The target is bS6 from Bacillota, a protein of the small ribosomal subunit. The site is a face of its β-sheet and the adjoining loops, where hydrophobic and aromatic side chains lie among charged ones.

Target sequence: MAQYELMYILKPDLGDEALQEDIEKFSQMIQTAGGAVEKTDKWGRRKLAYEIQGYTEGFYVVVNFTGSGDIANEITRILRINDDVIRSIVVRLDD

Starting minibinder, 89 residues: MRRKRKGNIDVYLFGPDDLGEDHYLVDIRVPKKVKSGKTPIMVVPEDGLFIVIEAPKEKFLEEVKKVLSELDDPKLAKEIEELIEEFFQ

Computed backbone of the complex, before any changes:
Amino acid sequence: MAQYELMYILKPDLGDEALQEDIEKFSQMIQTAGGAVEKTDKWGRRKLAYEIQGYTEGFYVVVNFTGSGDIANEITRILRINDDVIRSIVVRLDD
Amino acid sequence: MRRKRKGNIDVYLFGPDDLGEDHYLVDIRVPKKVKSGKTPIMVVPEDGLFIVIEAPKEKFLEEVKKVLSELDDPKLAKEIEELIEEFFQ
Repeated sequence: MAQYELMYILKPDLGDEALQEDIEKFSQMIQTAGGAVEKTDKWGRRKLAYEIQGYTEGFYVVVNFTGSGDIANEITRILRINDDVIRSIVVRLDD
Repeated sequence: MRRKRKGNIDVYLFGPDDLGEDHYLVDIRVPKKVKSGKTPIMVVPEDGLFIVIEAPKEKFLEEVKKVLSELDDPKLAKEIEELIEEFFQ
């Protein structure tokens, strides 16, 4: 088990309900795979340093979780192919 | 993904193989306090720094310099910039 930090950016034109549904869904995916979500920080809409996919801002979410590297790999794969997500990264904090 | 640390500055660099695009992304942390920022390219001075910068390969270091120039701490901004530049030396 290791400590991870997931940051993902959602499309800024999603409605608040859709944003919350995505956030809950991704948190549940981590938990269902056996991870523990330590906290979820909603940073809100922020300017991007450089535009991504035509967006100049995005809705930033940061999740701290503990789990296996398999969980970190799985959530990365799922977020990469999700249409609402314009960017995601995972870092391991405790190495 | 590559990591560099100097003092309490922690930097993670993601390249094209990590992102699937011809971009670099840097995740910069200077932990003093734990709190989310108001913008990923902004400083959260009271709680610590957490900055994310992504740009195309050819513009990446230029964008890093531009974003870091917004910090109210020029010495820290220069230290972070130099640490990031070391990935490309």

Every structure and outcome here comes from computation, with no affinity measured. Each mutant is built on the best design so far, called the working design, and judged against it.

I41Q leaves the design a stronger predicted binder. In a binder loop, I41 rests against target A49, whereas the glutamine only grazes it. A polar side chain may suit this position better, but the contacts do not explain the gain. Q41 is carried forward.

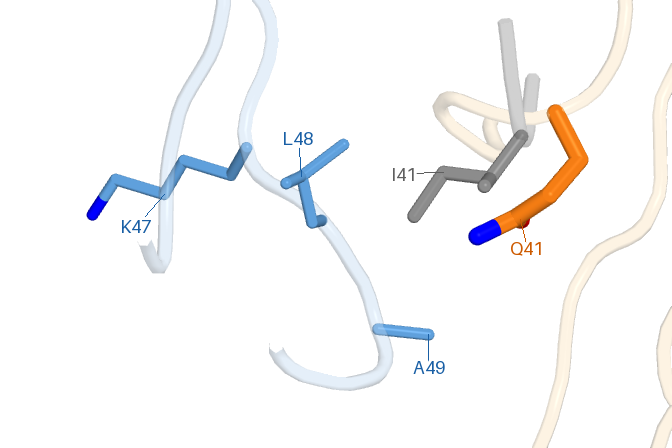
I41Q beside target K47, L48 and A49, with the old side chain in gray, the new one in orange and target residues in blue. In every panel, a dashed line is a polar contact in that particular model; the text counts only contacts that most of the models share.

According to the structural model, E63K sharply decreases binding. E63, in the binder's first helix, lies against target Y50. The mutant cannot be placed reliably on the target, so its contacts are unknown. The charge reversal may disturb the helix or its approach to the target loop. E63 stays.

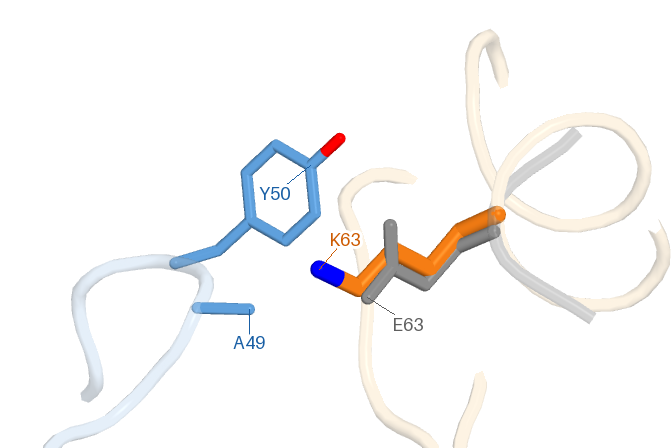
E63K overlaid on the working design's pose, near target A49 and Y50.

Following M42D, predicted binding is greatly reduced. M42, in the binder's fourth strand, makes only glancing contact with target R46, and the mutant has no dependable bound arrangement. Aspartate is charged and poorly suited to strands, so the cost may lie in the binder's own fold. The substitution is dropped.

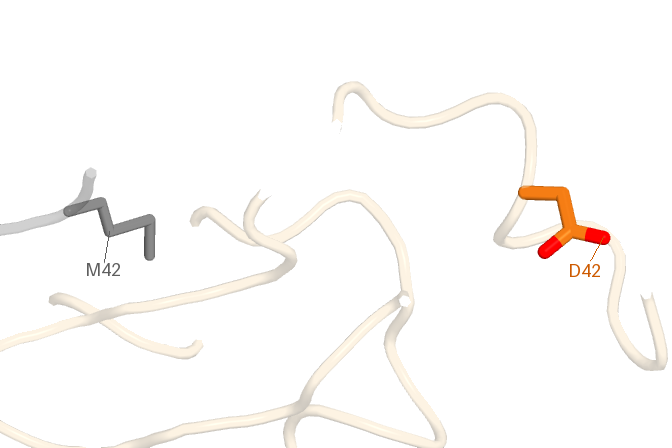
M42D overlaid on the working design's pose, with no target residue near enough to show.

In terms of modelled binding, D27Y is a large improvement over the working design. D27, in the binder's third strand, touches target I89 but holds its negative charge close to target E5. The tyrosine hydrogen-bonds to E5 and packs against target E5, M7, W43, I89 and V91. It probably helps both by removing repulsion and by covering a hydrophobic patch with its ring.

Elsewhere, binder Q41 now hydrogen-bonds to the backbone of target K47 and settles against A49, and binder V43 meets target R46. Binder F50 and E63 lose their packing with target V62 and Y50, respectively. Y27 joins Q41 in the working design.

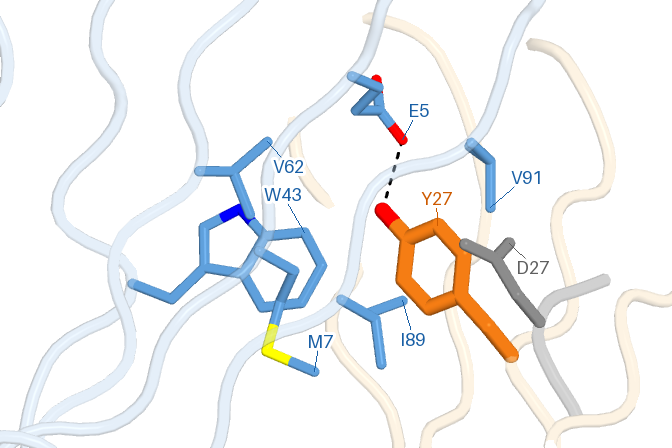
D27Y among target E5, M7, W43, V62, I89 and V91.

For S69E, the predicted call is essentially no change in binding. Neither serine nor glutamate makes a lasting target contact from this spot in the binder's first helix, which likely explains why the added charge matters little. S69 is retained.

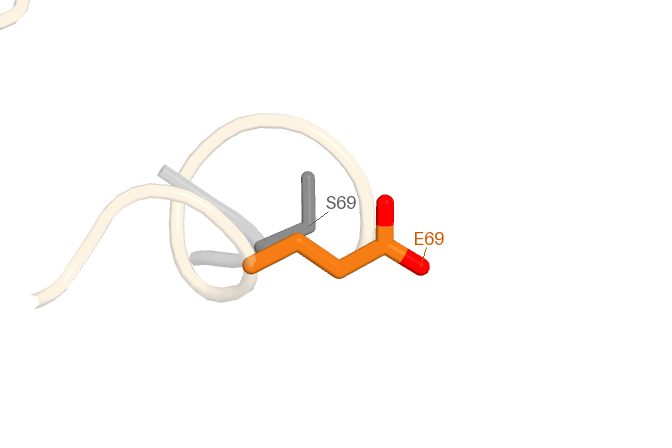
S69E, with no target residue close enough to draw.

E21H renders the binder less potent in the prediction. E21, in a binder loop, forms a salt bridge with target R87. Histidine hydrogen-bonds to the same arginine, but this mostly neutral side chain is presumably a poorer partner for a positive charge. A new hydrogen bond from binder R3 to the backbone of target L93 does not make up the difference, and E21 stays.

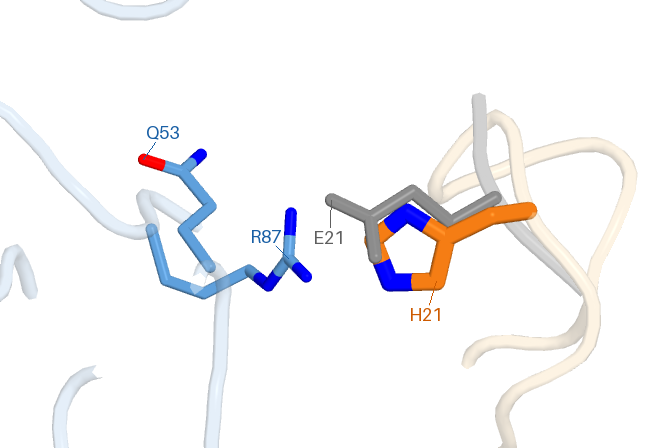
E21H next to target Q53 and R87.

R29Q leaves the design with weaker predicted binding. R29, in the binder's third strand, forms a salt bridge with target E5 and leans on target L93. Glutamine offers only a hydrogen bond to E5, and the salt bridge between binder D47 and target K39 also disappears. Here too, a neutral hydrogen bond seems an incomplete replacement for a charge pair. R29 is kept.

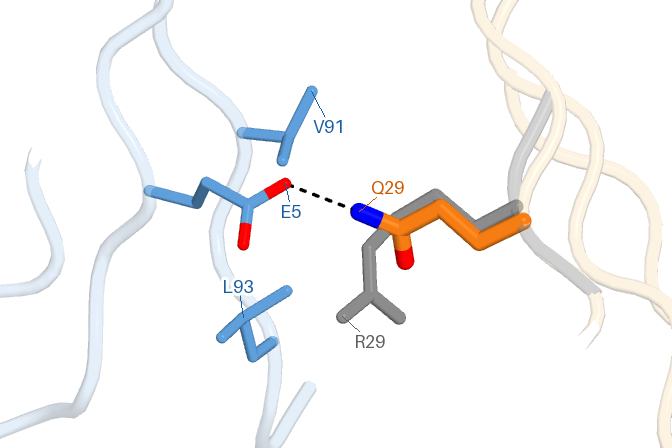
R29Q with target E5, V91 and L93.

According to the model, V43I leaves binding about where it is. From the binder's fourth strand, valine and isoleucine both pack against target W43 and R46, so the extra carbon finds no new partner. Binder D47 again loses its salt bridge to target K39, this time without evident cost. The working design keeps V43.

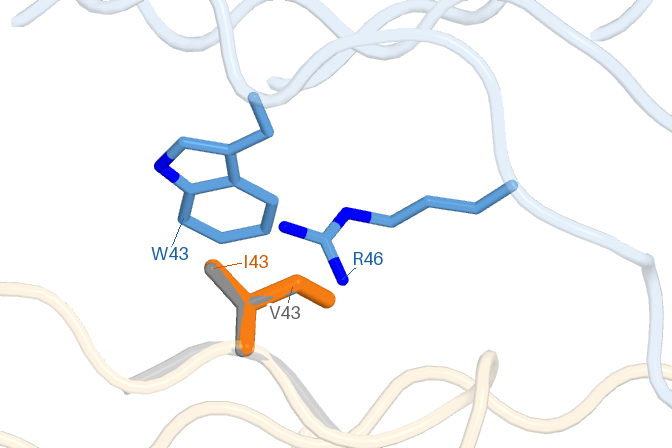
V43I beside target W43 and R46.

Following V43W, computed binding is practically unaltered. The much larger side chain still contacts target W43 and R46. Binder V52 gains packing with target W43, while binder R3 loses a hydrogen bond to the backbone of target D95. The position appears to accept hydrophobic bulk without rewarding it, and valine remains.

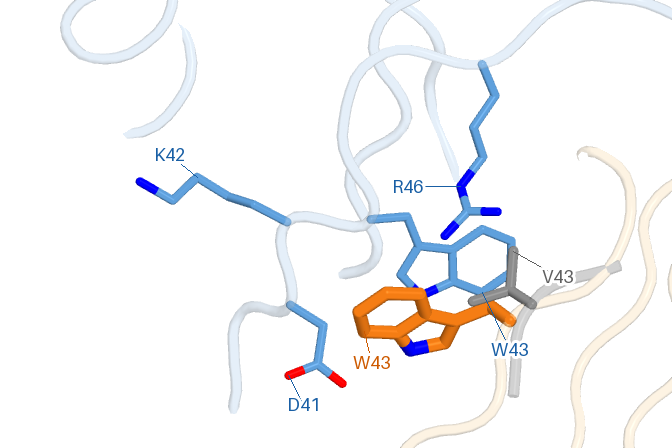
V43W with target D41, K42, W43 and R46.

In terms of predicted binding, E21K is a long step backward from the working design. The salt bridge to target R87 gives way to two positive charges side by side. Binder R3 and Q41 lose their hydrogen bonds to the target backbone, and binder V43 parts from target R46, although binder R5 gains a salt bridge with target D95. The repulsion may unsettle the wider interface. The lysine is not kept.

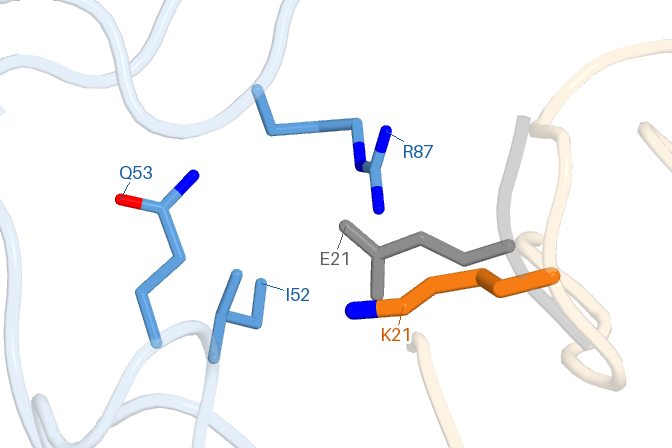
E21K near target I52, Q53 and R87.

The predicted call on D18S is reduced binding. D18, in a binder loop, hydrogen-bonds through its backbone to target R80, while serine hardly reaches that residue. Since the bond comes from the main chain, aspartate may act by shaping the loop or by general attraction to the arginine. D18 stays.

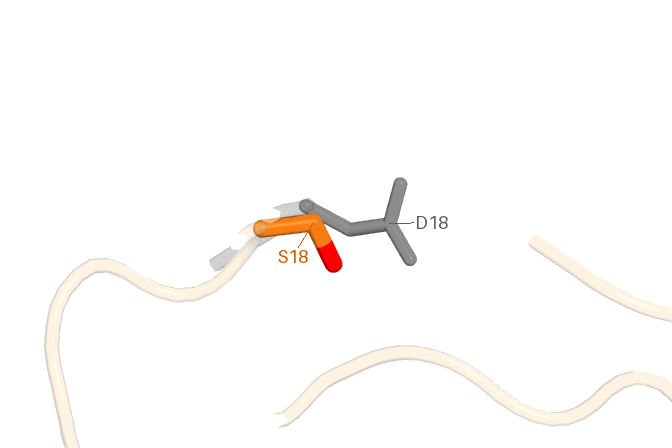
D18S, with no target residue within drawing range.

E21R renders the binder less potent in the model. The arginine gives up the salt bridge with target R87 and merely brushes target Q53, while binder E63 picks up packing with target A49. Unlike lysine, it shows no close charge conflict with R87, which may explain the smaller loss. Histidine, lysine and arginine all remove the charge pair and all fare worse, so E21 is retained.

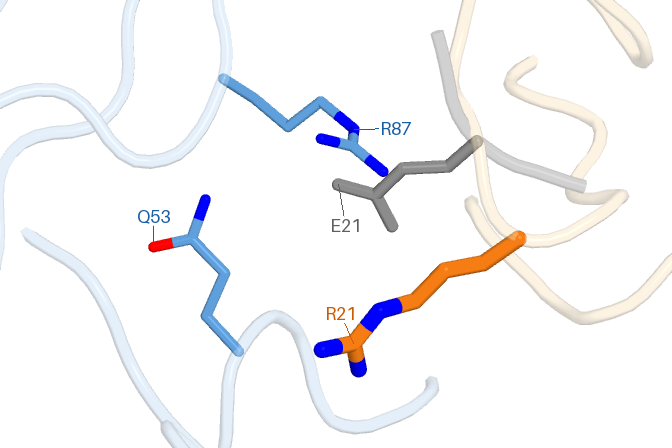
E21R alongside target Q53 and R87.

P45T leaves the design a stronger binder by prediction. P45, in the binder's fourth strand, has no persistent target contact. Threonine packs against target W43, and the neighbouring binder E46 gains a salt bridge with target K39. Threonine also favors strands and restores the backbone NH that proline lacks, so better local geometry may contribute. T45 is carried forward with Y27 and Q41.

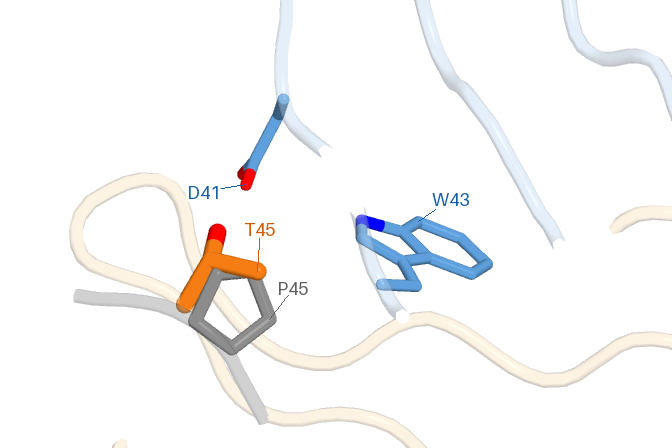
P45T near target D41 and W43.

According to the structural model, F14G leaves binding roughly unaffected. F14, in the binder's second strand, covers target I89 and V91, and glycine keeps neither contact. However, binder M1 moves onto those same residues, and the backbone of binder L19 hydrogen-bonds to target R87. This compensation may hide the cost of losing the ring. F14 remains in the working design.

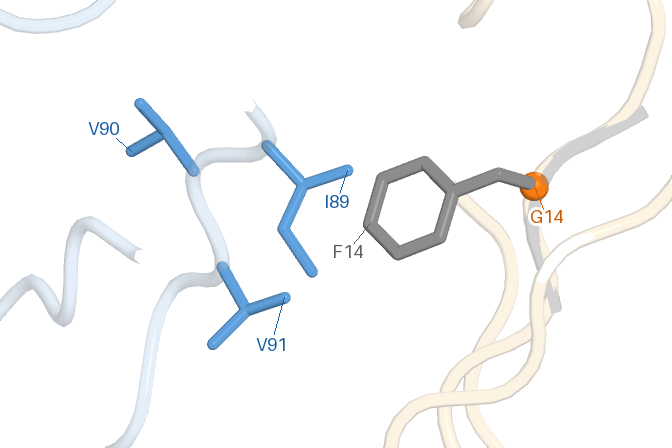
F14G opposite target I89, V90 and V91.

Following Q41R, expected binding is reduced. Arginine preserves the packing with target A49 but loses glutamine's hydrogen bond to the backbone of target K47. Binder R3 also trades packing against target D95 for a hydrogen bond to the backbone of target L93. The missing bond to K47 is a plausible cause, perhaps along with added positive charge near a basic stretch of the target. Q41 stays.

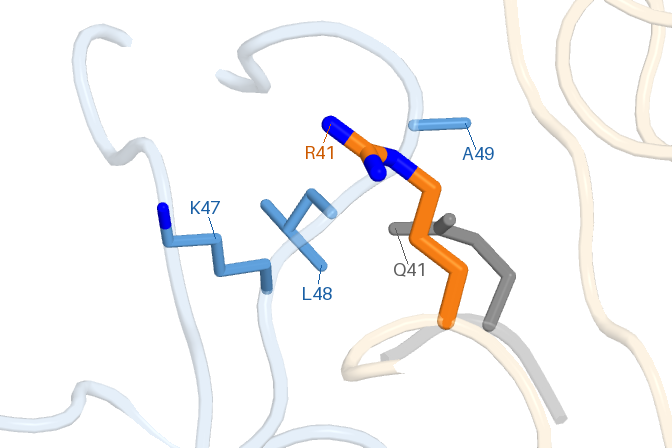
Q41R beside target K47, L48 and A49.

In terms of computed binding, Y27G is a major step backward. Glycine loses the hydrogen bond to target E5 and all the packing with target E5, M7, I89 and V91. Binder R29 also stops packing against target E5 and L93, as does binder R3 against target D95. Glycine carries no charge to repel E5, so the result suggests that tyrosine contributes through its own contacts, beyond simply replacing aspartate. Glycine may also loosen the strand. Y27 is kept.

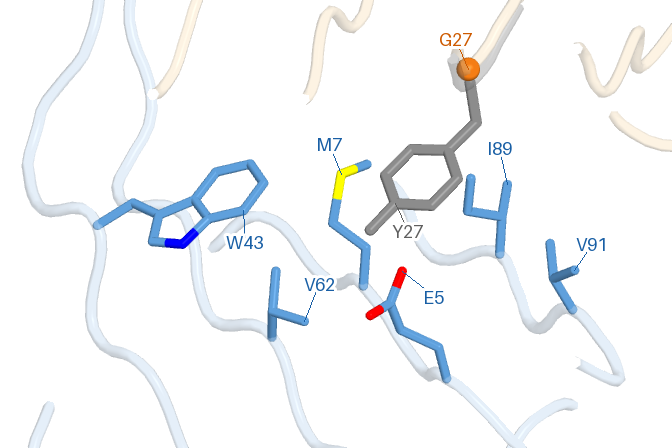
Y27G among target E5, M7, W43, V62, I89 and V91.

The best design overall combines D27Y, I41Q and P45T. Its predicted binding is far better than that of the starting design, and its interface is modelled with confidence.

Final sequence: MRRKRKGNIDVYLFGPDDLGEDHYLVYIRVPKKVKSGKTPQMVVTEDGLFIVIEAPKEKFLEEVKKVLSELDDPKLAKEIEELIEEFFQ

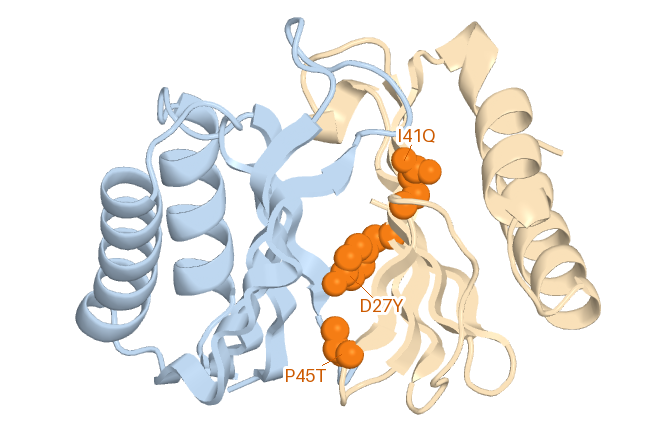
The whole final complex, with the target in pale blue, the binder in pale orange and the side chains changed by D27Y, I41Q and P45T as orange spheres.

The predictions favor a binder that covers the hydrophobic sheet of bS6 and pairs with the charges around it. The clearest preference is for tyrosine at binder position 27, lying across target M7, I89 and V91 while hydrogen-bonding to E5. They also favor an acidic residue at binder position 21 for target R87, arginine at 29 for target E5, glutamine at 41 for the backbone of target K47, and threonine at 45 against target W43. Binder D18, M42 and E63 are worth keeping, though each is tested by one substitution and the reasons are less clear.

The changes to avoid, according to the predictions, are aspartate or glycine at binder position 27, positive charge at 21, 41 or 63, aspartate at 42, and neutral replacements for the salt bridges at 21 and 29. Extra hydrophobic bulk at 43, glutamate at 69 and glycine at 14 are tolerated but bring no predicted gain.